# Designing a minibinder against a Kunitz domain-containing protein

The target is a BPTI/Kunitz inhibitor domain-containing protein from the nematode group Rhabditomorpha, or possibly one domain of it. Its binding site spans a helical face, a strand and nearby loops.

Target sequence: MDGPAFTCPLPEGSGSQMIYRNKSQITFCKTESNDVCPIDYECIQALSPPYDENTPDGVCCPTRETSCAMPIADHKNDGGRLRRWGFNGHRCVAFSWNPERPSTANNFKTKLHCEYSCINDLGFL

Starting binder, 84 residues: QKKDLFKKMRDFFKEFFKKHGLEKEFKKVFPNADDDDDDEDDAEVDVDFALFMYQRLRKKISSKKVKKELFKKFLKFLRKILSQ

Predicted complex (target, then binder):
């Protein structure tokens, strides 16, 4: 498995932008202790195993609740070419995304992913 | 192949959790797993969505050994999906 080691589970571009950085440095974390991520962030395990148990295995990404509350970065008038989905406070809606522009974590490739993130918290119908 | 991809992901997690006696925990994340007449059977799944579901399910496992086994098998599952 040679994919990206550290990313937030979001579309390419948004996933890398949403990694928490302190003074431009990524704050690496351990998923078992979860003690270094700031408020509204959680430790997300990388796809690569760490070298040893003392090596951090994740990065801090916005929590699900925080992601669903972020603004939708609708780029329909700024070169948006990719169809994405975001939660508008009531339902998941489609928008036009430009991955070369600033993004938020409220950004999902499919409606179902958006619904699982922002609507299906308690397994309602 | 898009029709099967969500179902394959769900079945992978369902069988893993069932094997370890964690079916209740699985249903907290996949509440409609036993309902096969749902829109979800035809849903598109990508790597981001699979990772998101993995992270939610991983948090439902208290055993470190079971978490490591899930991670190992999930990486194999991802390789299989990505090679299609």
């Amino acid at each position: 498995m040679d994919g990206p080691a550290f990313t937030c589970p979001l579309p390419e571009g948004s996933g890398s932008q949403m990694i928490y950085r302190n003074k431009s440095q990524i704050t690496f974390c351990k998923t078992e202790s979860n003690d270094v991520c700031p408020i509204d962030y959680e430790c997300i395990q990388a796809l690569s195993p760490p070298y040893d148990e003392n090596t951090p295995d994740g990065v801090c990404c916005p929590t699900r609740e925080t992601s669903c509350a972020m603004p939708i970065a609708d780029h329909k008038n700024d070169g948006g070419r990719l169809r994405r989905w975001g939660f508008n406070g009531h339902r998941c809606v489609a928008f036009s995304w430009n991955p070369e522009r600033p993004s938020t974590a409220n950004n999902f490739k499919t409606k179902l992913h958006c619904e699982y993130s922002c609507i299906n918290d308690l397994g309602f119908l | 192949q898009k029709k099967d991809l969500f179902k394959k992901m769900r079945d992978f997690f369902k069988e893993f959790f069932k094997k370890h006696g964690l079916e209740k925990e699985f249903k907290k994340v996949f509440p409609n797993a036993d309902d096969d007449d749902d829109d979800e059977d035809d849903a598109e799944v990508d790597v981001d969505f699979a990772l998101f579901m993995y992270q939610r399910l991983r948090k439902k496992i208290s055993s470190k050994k079971v978490k490591k086994e899930l991670f190992k098998k999930f990486l194999k599952f991802l390789r299989k999906i990505l090679s299609q």

All structures and binding effects described here come from prediction, not from experiment. Each trial makes substitutions in the running best, initially the starting binder, and is compared with it. Residues belong to the binder unless marked as the target's.

## Trial 1: D46→N

Loop residue D46 lies against target K109. What happens when its acid becomes an amide?

Result: Predicted affinity falls sharply. The model cannot place the binder reliably, so no contacts explain the loss.

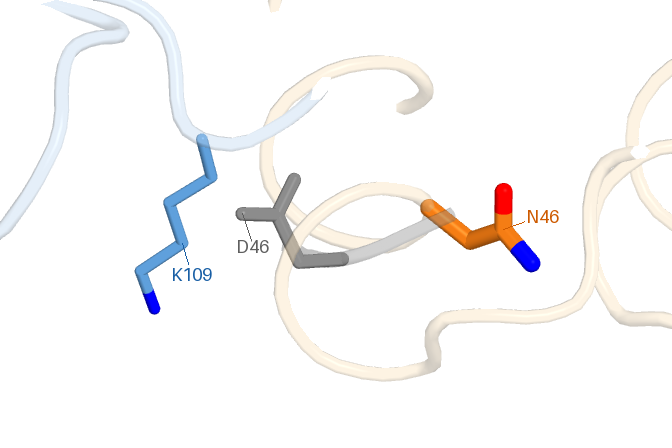
D46→N overlaid on the earlier pose near target K109, with the old side chain gray, the new one orange and the target blue. Throughout, dashed lines are the polar contacts of just the one model drawn; the text counts only contacts that most of the models share.

## Trial 2: F6→L/V29→I/L75→F

F6 touches target L112 and Y116, V29 grazes target Y116, and L75 meets target L47. Do other hydrophobic shapes fit?

Result: The set is expected to hurt badly. No dependable complex emerges, and no single substitution can be blamed.

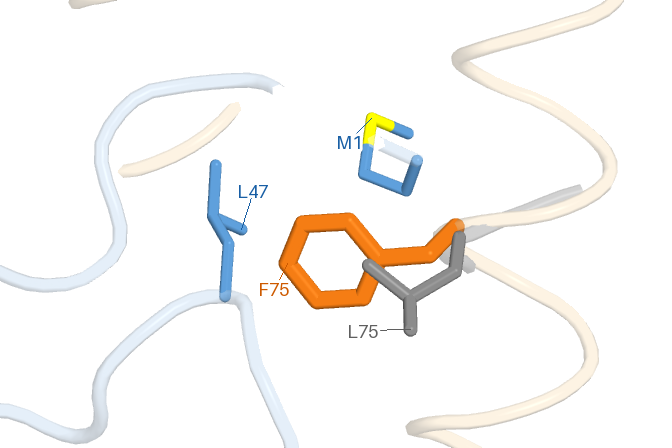
L75→F overlaid on the earlier pose, with target M1 and L47.

## Trial 3: F6→E/F49→L/R58→A

F6 and F49 both contact target L112 and Y116, and F49 also reaches target H113. R58 hydrogen-bonds to target T31 and Q45. Can all three be replaced?

Result: The variant comes out far behind in the prediction. Its placement is uncertain; losing two rings from a largely hydrophobic patch may contribute.

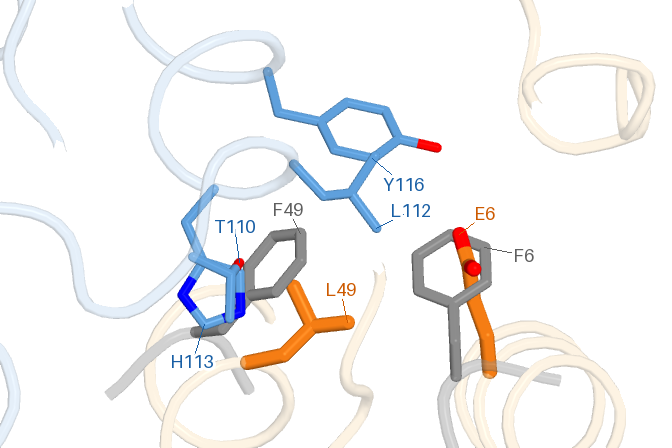
F49→L and F6→E near target L112, H113 and Y116.

## Trial 4: D48→E/L75→M

D48 in helix 4 touches target L10, and L75 in helix 5 touches target L47. What do longer side chains do?

Result: Predicted affinity is about level, and neither is kept. E48 reaches target P9, L10 and P11 and forms a salt bridge with target K109, while M75 stays on target L47. Extra contacts need not bring a gain.

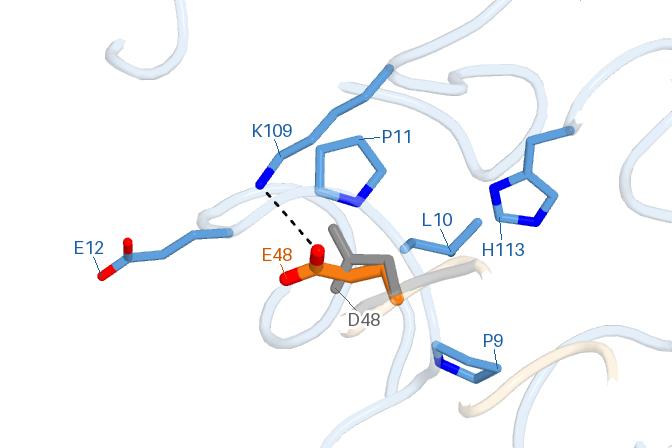
D48→E near target P9, L10, P11 and K109.

## Trial 5: E40→L/K60→L/F71→L

E40 touches target L112 and hydrogen-bonds to target Y116. K60 has no lasting contact, and F71 covers target Q45 and L47 through P49. Does leucine suit these positions?

Result: The combination is computed to be strongly unfavorable. Without a reliable pose, the missing hydrogen bond and ring are only suspects.

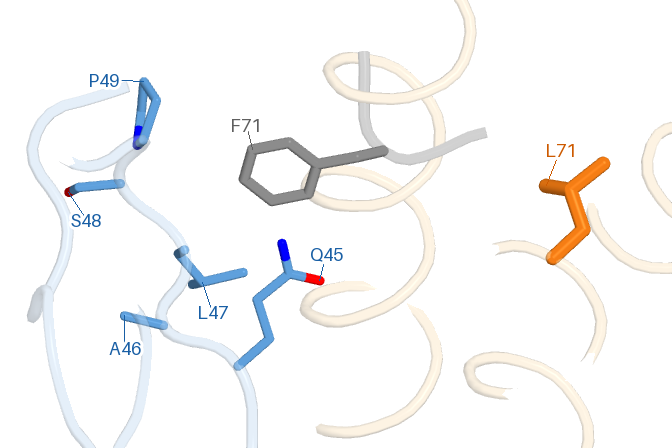
F71→L overlaid on the earlier pose, with target Q45 through P49.

## Trial 6: F49→V

F49 projects from helix 4 onto target L112, H113 and Y116. Can valine stand in?

Result: The design is far less likely to bind, by the model. It finds no convincing position, suggesting that a small hydrophobic group cannot fill the ring's space.

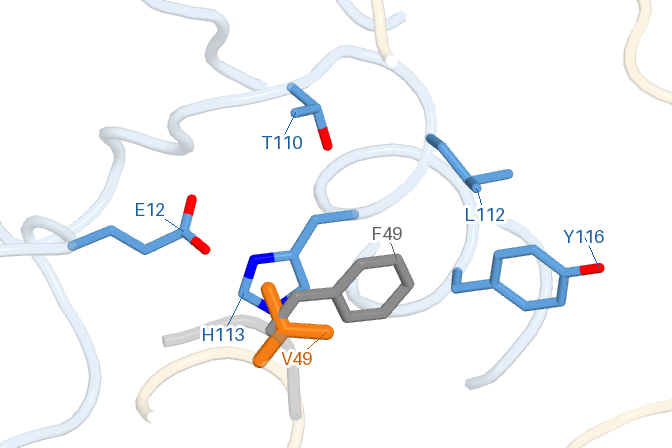
F49→V near target L112, H113 and Y116.

## Trial 7: V29→M/D48→E/R58→K

V29 skims target Y116, D48 touches target L10, and R58 hydrogen-bonds to target T31 and Q45. How do conservative substitutions fare?

Result: Predicted affinity falls steeply, and the pose is unresolved. Since E48 is tolerated in trial 4, M29 or K58 seems the likelier cause.

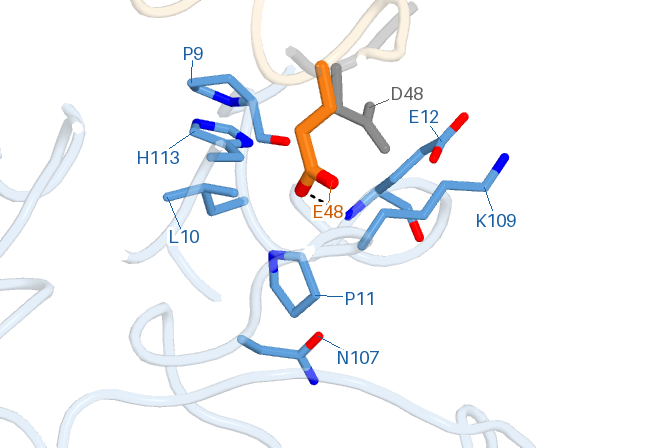
D48→E near target P9, L10, P11 and K109.

## Trial 8: V47→E/L51→Q/K67→R

L51 in helix 4 rests on target L47, while V47 and K67 make no consistent contact. What does a more polar face do?

Result: The set is expected to help, and it becomes the running best. Q51 hydrogen-bonds to the backbone of target T7 and Q45 while touching target P9 and L47. E47 meets target L47, and R67 forms a salt bridge with target E32. Glutamine's amide may help by linking two target segments, though its share is not isolated.

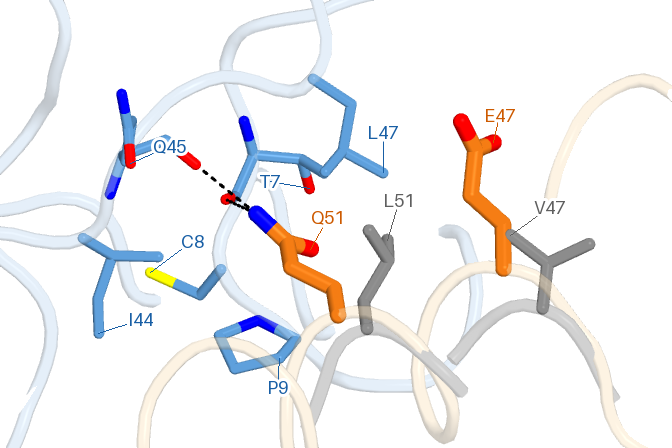
L51→Q and V47→E near target T7, P9, Q45 and L47.

## Trial 9: F49→S/R58→Y

F49 sits on target L112, H113 and Y116. R58 now pairs with target E32 and hydrogen-bonds to target Q45. Can hydroxyl-bearing side chains serve?

Result: The pair is computed to be highly unfavorable. The model settles on no pose, plausibly because both hydrophobic packing and a charge pair are removed.

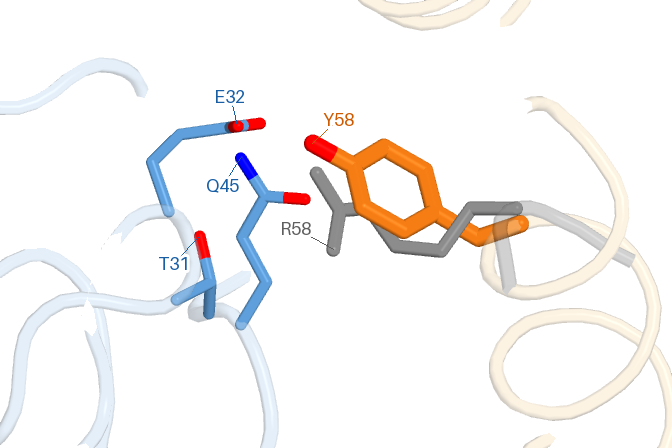
R58→Y overlaid on the earlier pose, with target T31, E32 and Q45.

## Trial 10: F49→L/R56→E/L75→F

F49 contacts target L112, H113 and Y116, and L75 contacts target L47 through P49. R56, though close to the positive target R64, pairs with target D121 and hydrogen-bonds to the backbone of target Y116. What follows a charge reversal and two hydrophobic swaps?

Result: The prediction puts this variant far behind. L49 and M53 no longer reach target Y116, while F75 touches target M1 and L47. E56 loses arginine's partners and sits near the acidic target E42. Poorer packing and repulsion may both contribute.

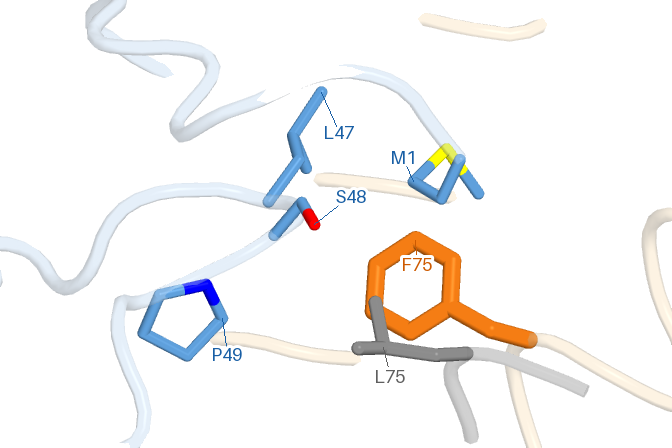
L75→F near target M1 and L47 through P49.

## Trial 11: F49→H

Can a polar ring replace F49 against target L112, H113 and Y116?

Result: Histidine is expected to hurt greatly. No trustworthy pose remains, suggesting that this position needs phenylalanine's size and hydrophobicity together.

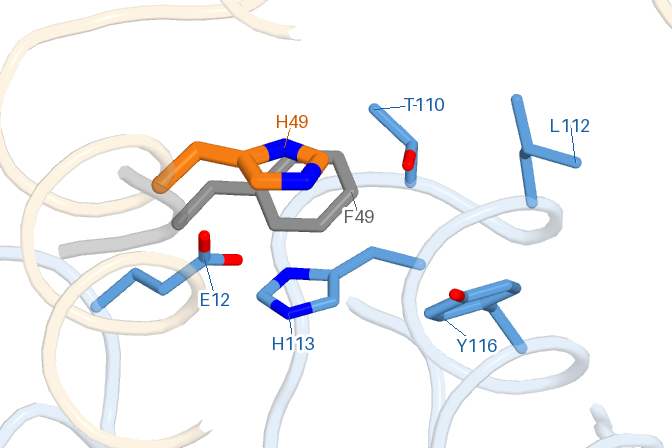
F49→H near target L112, H113 and Y116.

## Trial 12: A43→P/L78→R

Loop residue A43 has no stable contact, and L78 in helix 5 brushes target L47. What do a stiffer loop and an added charge do?

Result: Predicted affinity falls. P43 touches target L112 and R78 touches target L47, but E40 and E47 lose those respective contacts. Q51 also loses its backbone bond to target Q45, so the newcomers may disturb a better arrangement.

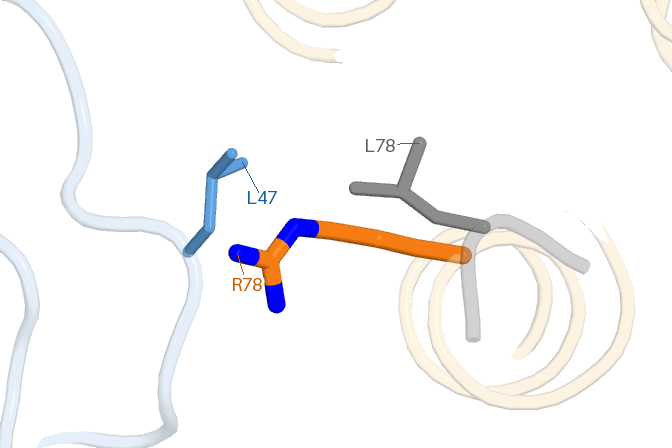
L78→R beside target L47.

## Trial 13: K59→Y/K68→I/F74→Y

K59 and K68 form salt bridges with target E42 and E53, respectively, and F74 just reaches target L47. How does the binder fare with these neutral replacements?

Result: By the model, it is much less likely to bind. Its position is unclear, and the lost charge pairs are a plausible cause.

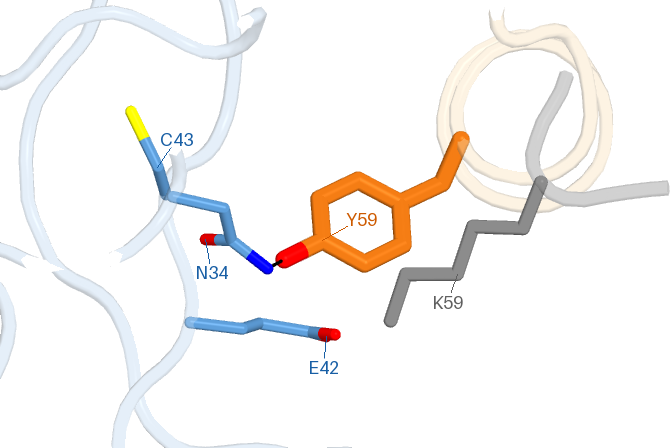
K59→Y near target N34, E42 and C43.

## Trial 14: L75→I

L75 lies along target L47, S48 and P49. Does the position of its branch matter?

Result: The substitution is computed to be about neutral and is not kept. I75 retains only target L47, suggesting that the other contacts add little.

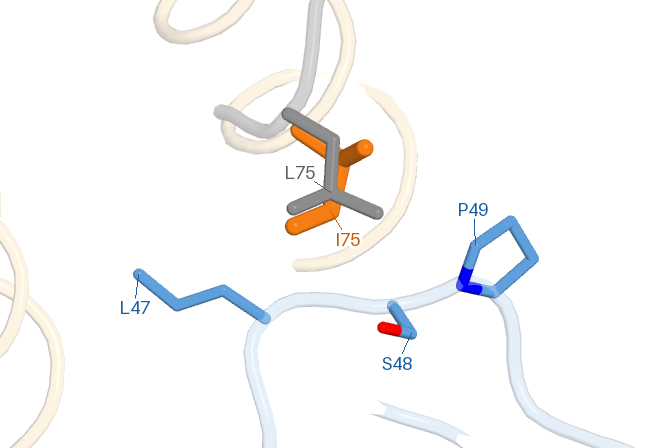
L75→I near target L47, S48 and P49.

## Trial 15: D46→T

D46 now forms a salt bridge with target K109. What does threonine do in this loop?

Result: Predicted affinity rises, and T46 joins the running best. It rests against target K109, while A43 and E44 gain contacts with target L112 and T110, respectively. Asparagine is also neutral yet fares badly in the starting binder, so shape or the surrounding sequence may matter more than charge.

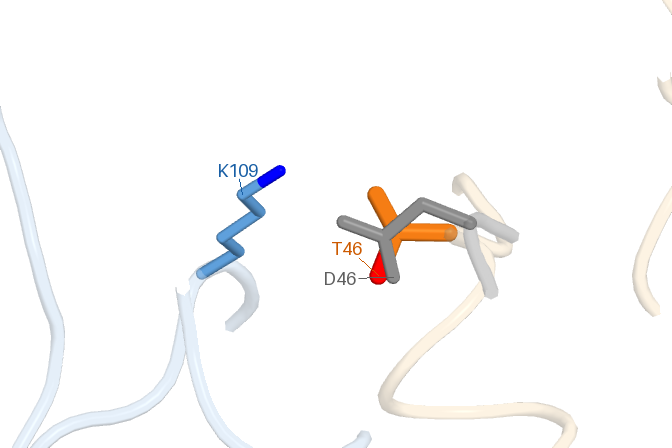
D46→T beside target K109.

## Trial 16: Q55→Y

Q55 in helix 4 touches target I44 and hydrogen-bonds to the backbone of target C43. Does a ring suit this strand?

Result: The variant comes out roughly even in the prediction and is set aside. Y55 keeps target I44 and hydrogen-bonds to target E42, perhaps an equal trade.

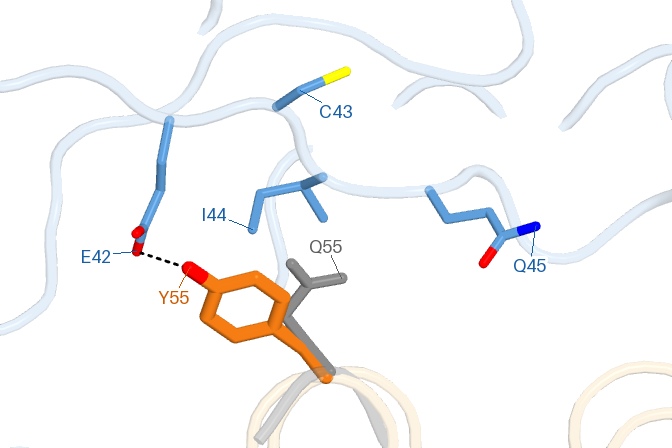
Q55→Y near target E42 through Q45.

## Trial 17: D4→G/Q55→N

Loop residue D4 has no regular target contact, while Q55 meets target C43 and I44. What happens when both shrink?

Result: The pair comes out ahead in the prediction and becomes the running best. N55 touches target I44 and Q45 and hydrogen-bonds to the latter's backbone. Q51 gains target I44, and Y54 and F74 gain target L47. The shorter amide may allow closer seating, although G4, still without a steady contact, could contribute indirectly.

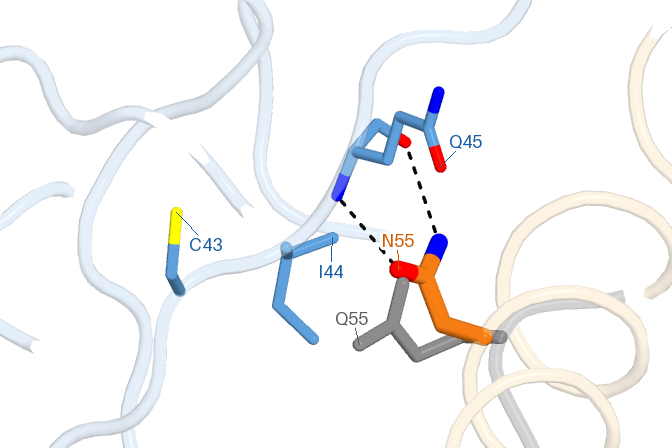
Q55→N near target C43, I44 and Q45.

## Trial 18: K14→R/Y54→F/L75→R

K14 has no persistent contact. Y54 hydrogen-bonds to target Q45 and, like L75, touches target L47. What comes of removing a hydroxyl and introducing two arginines?

Result: Predicted affinity hardly moves, so the running best stands. F54 keeps its packing without the hydrogen bond, and R14 finds no partner. R75 bonds to the backbone of target L47 and S48, so gains and losses may cancel.

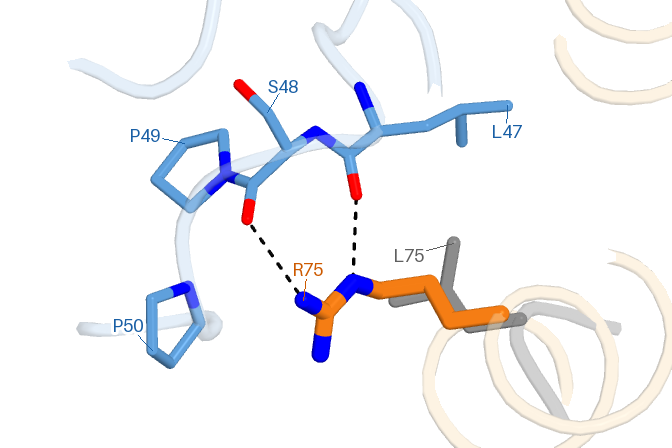
L75→R near target L47 through P50.

## The final design

The overall best comes from trial 17 and carries D4→G/D46→T/V47→E/L51→Q/Q55→N/K67→R. It comes out far ahead of the start in the prediction, with a confidently modelled interface.

Final sequence: QKKGLFKKMRDFFKEFFKKHGLEKEFKKVFPNADDDDDDEDDAEVTEDFAQFMYNRLRKKISSKKVRKELFKKFLKFLRKILSQ

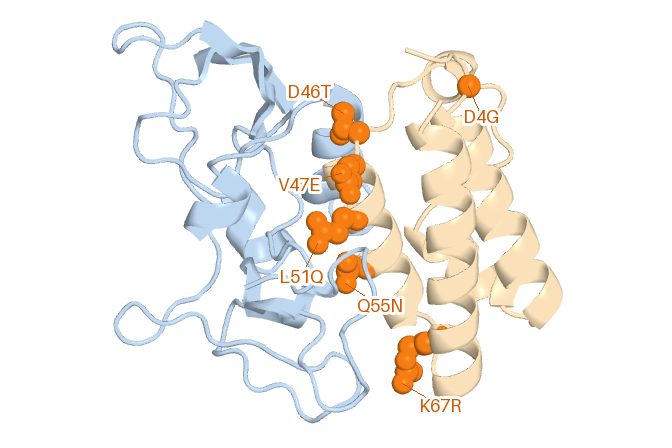
The final complex, with the target pale blue, the binder pale orange and the side chains that differ from the start as orange spheres.

## What this target wants

The predictions favor aromatic cover for the target helix bearing L112, H113 and Y116, supplied by binder F6, F30, F49 and F52. The evidence is clearest for F49, where valine or histidine alone sharply lowers predicted affinity.

Along the target strand, the favored designs place amides at binder positions 51 and 55, within reach of backbone groups. Threonine at 46 suits the loop facing target K109. Around these sit positive charges: R56 pairs with target D121, R58 and R67 with target E32, and K59 with target E42.

F71, F74 and L75 cover the target loop from L47 to P49, and position 75 appears tolerant of isoleucine, methionine or arginine. The predictions argue against replacing F49. They also suggest preserving F6, F71, R56, R58 and K59 and avoiding phenylalanine at 75, though that evidence comes only from combined substitutions.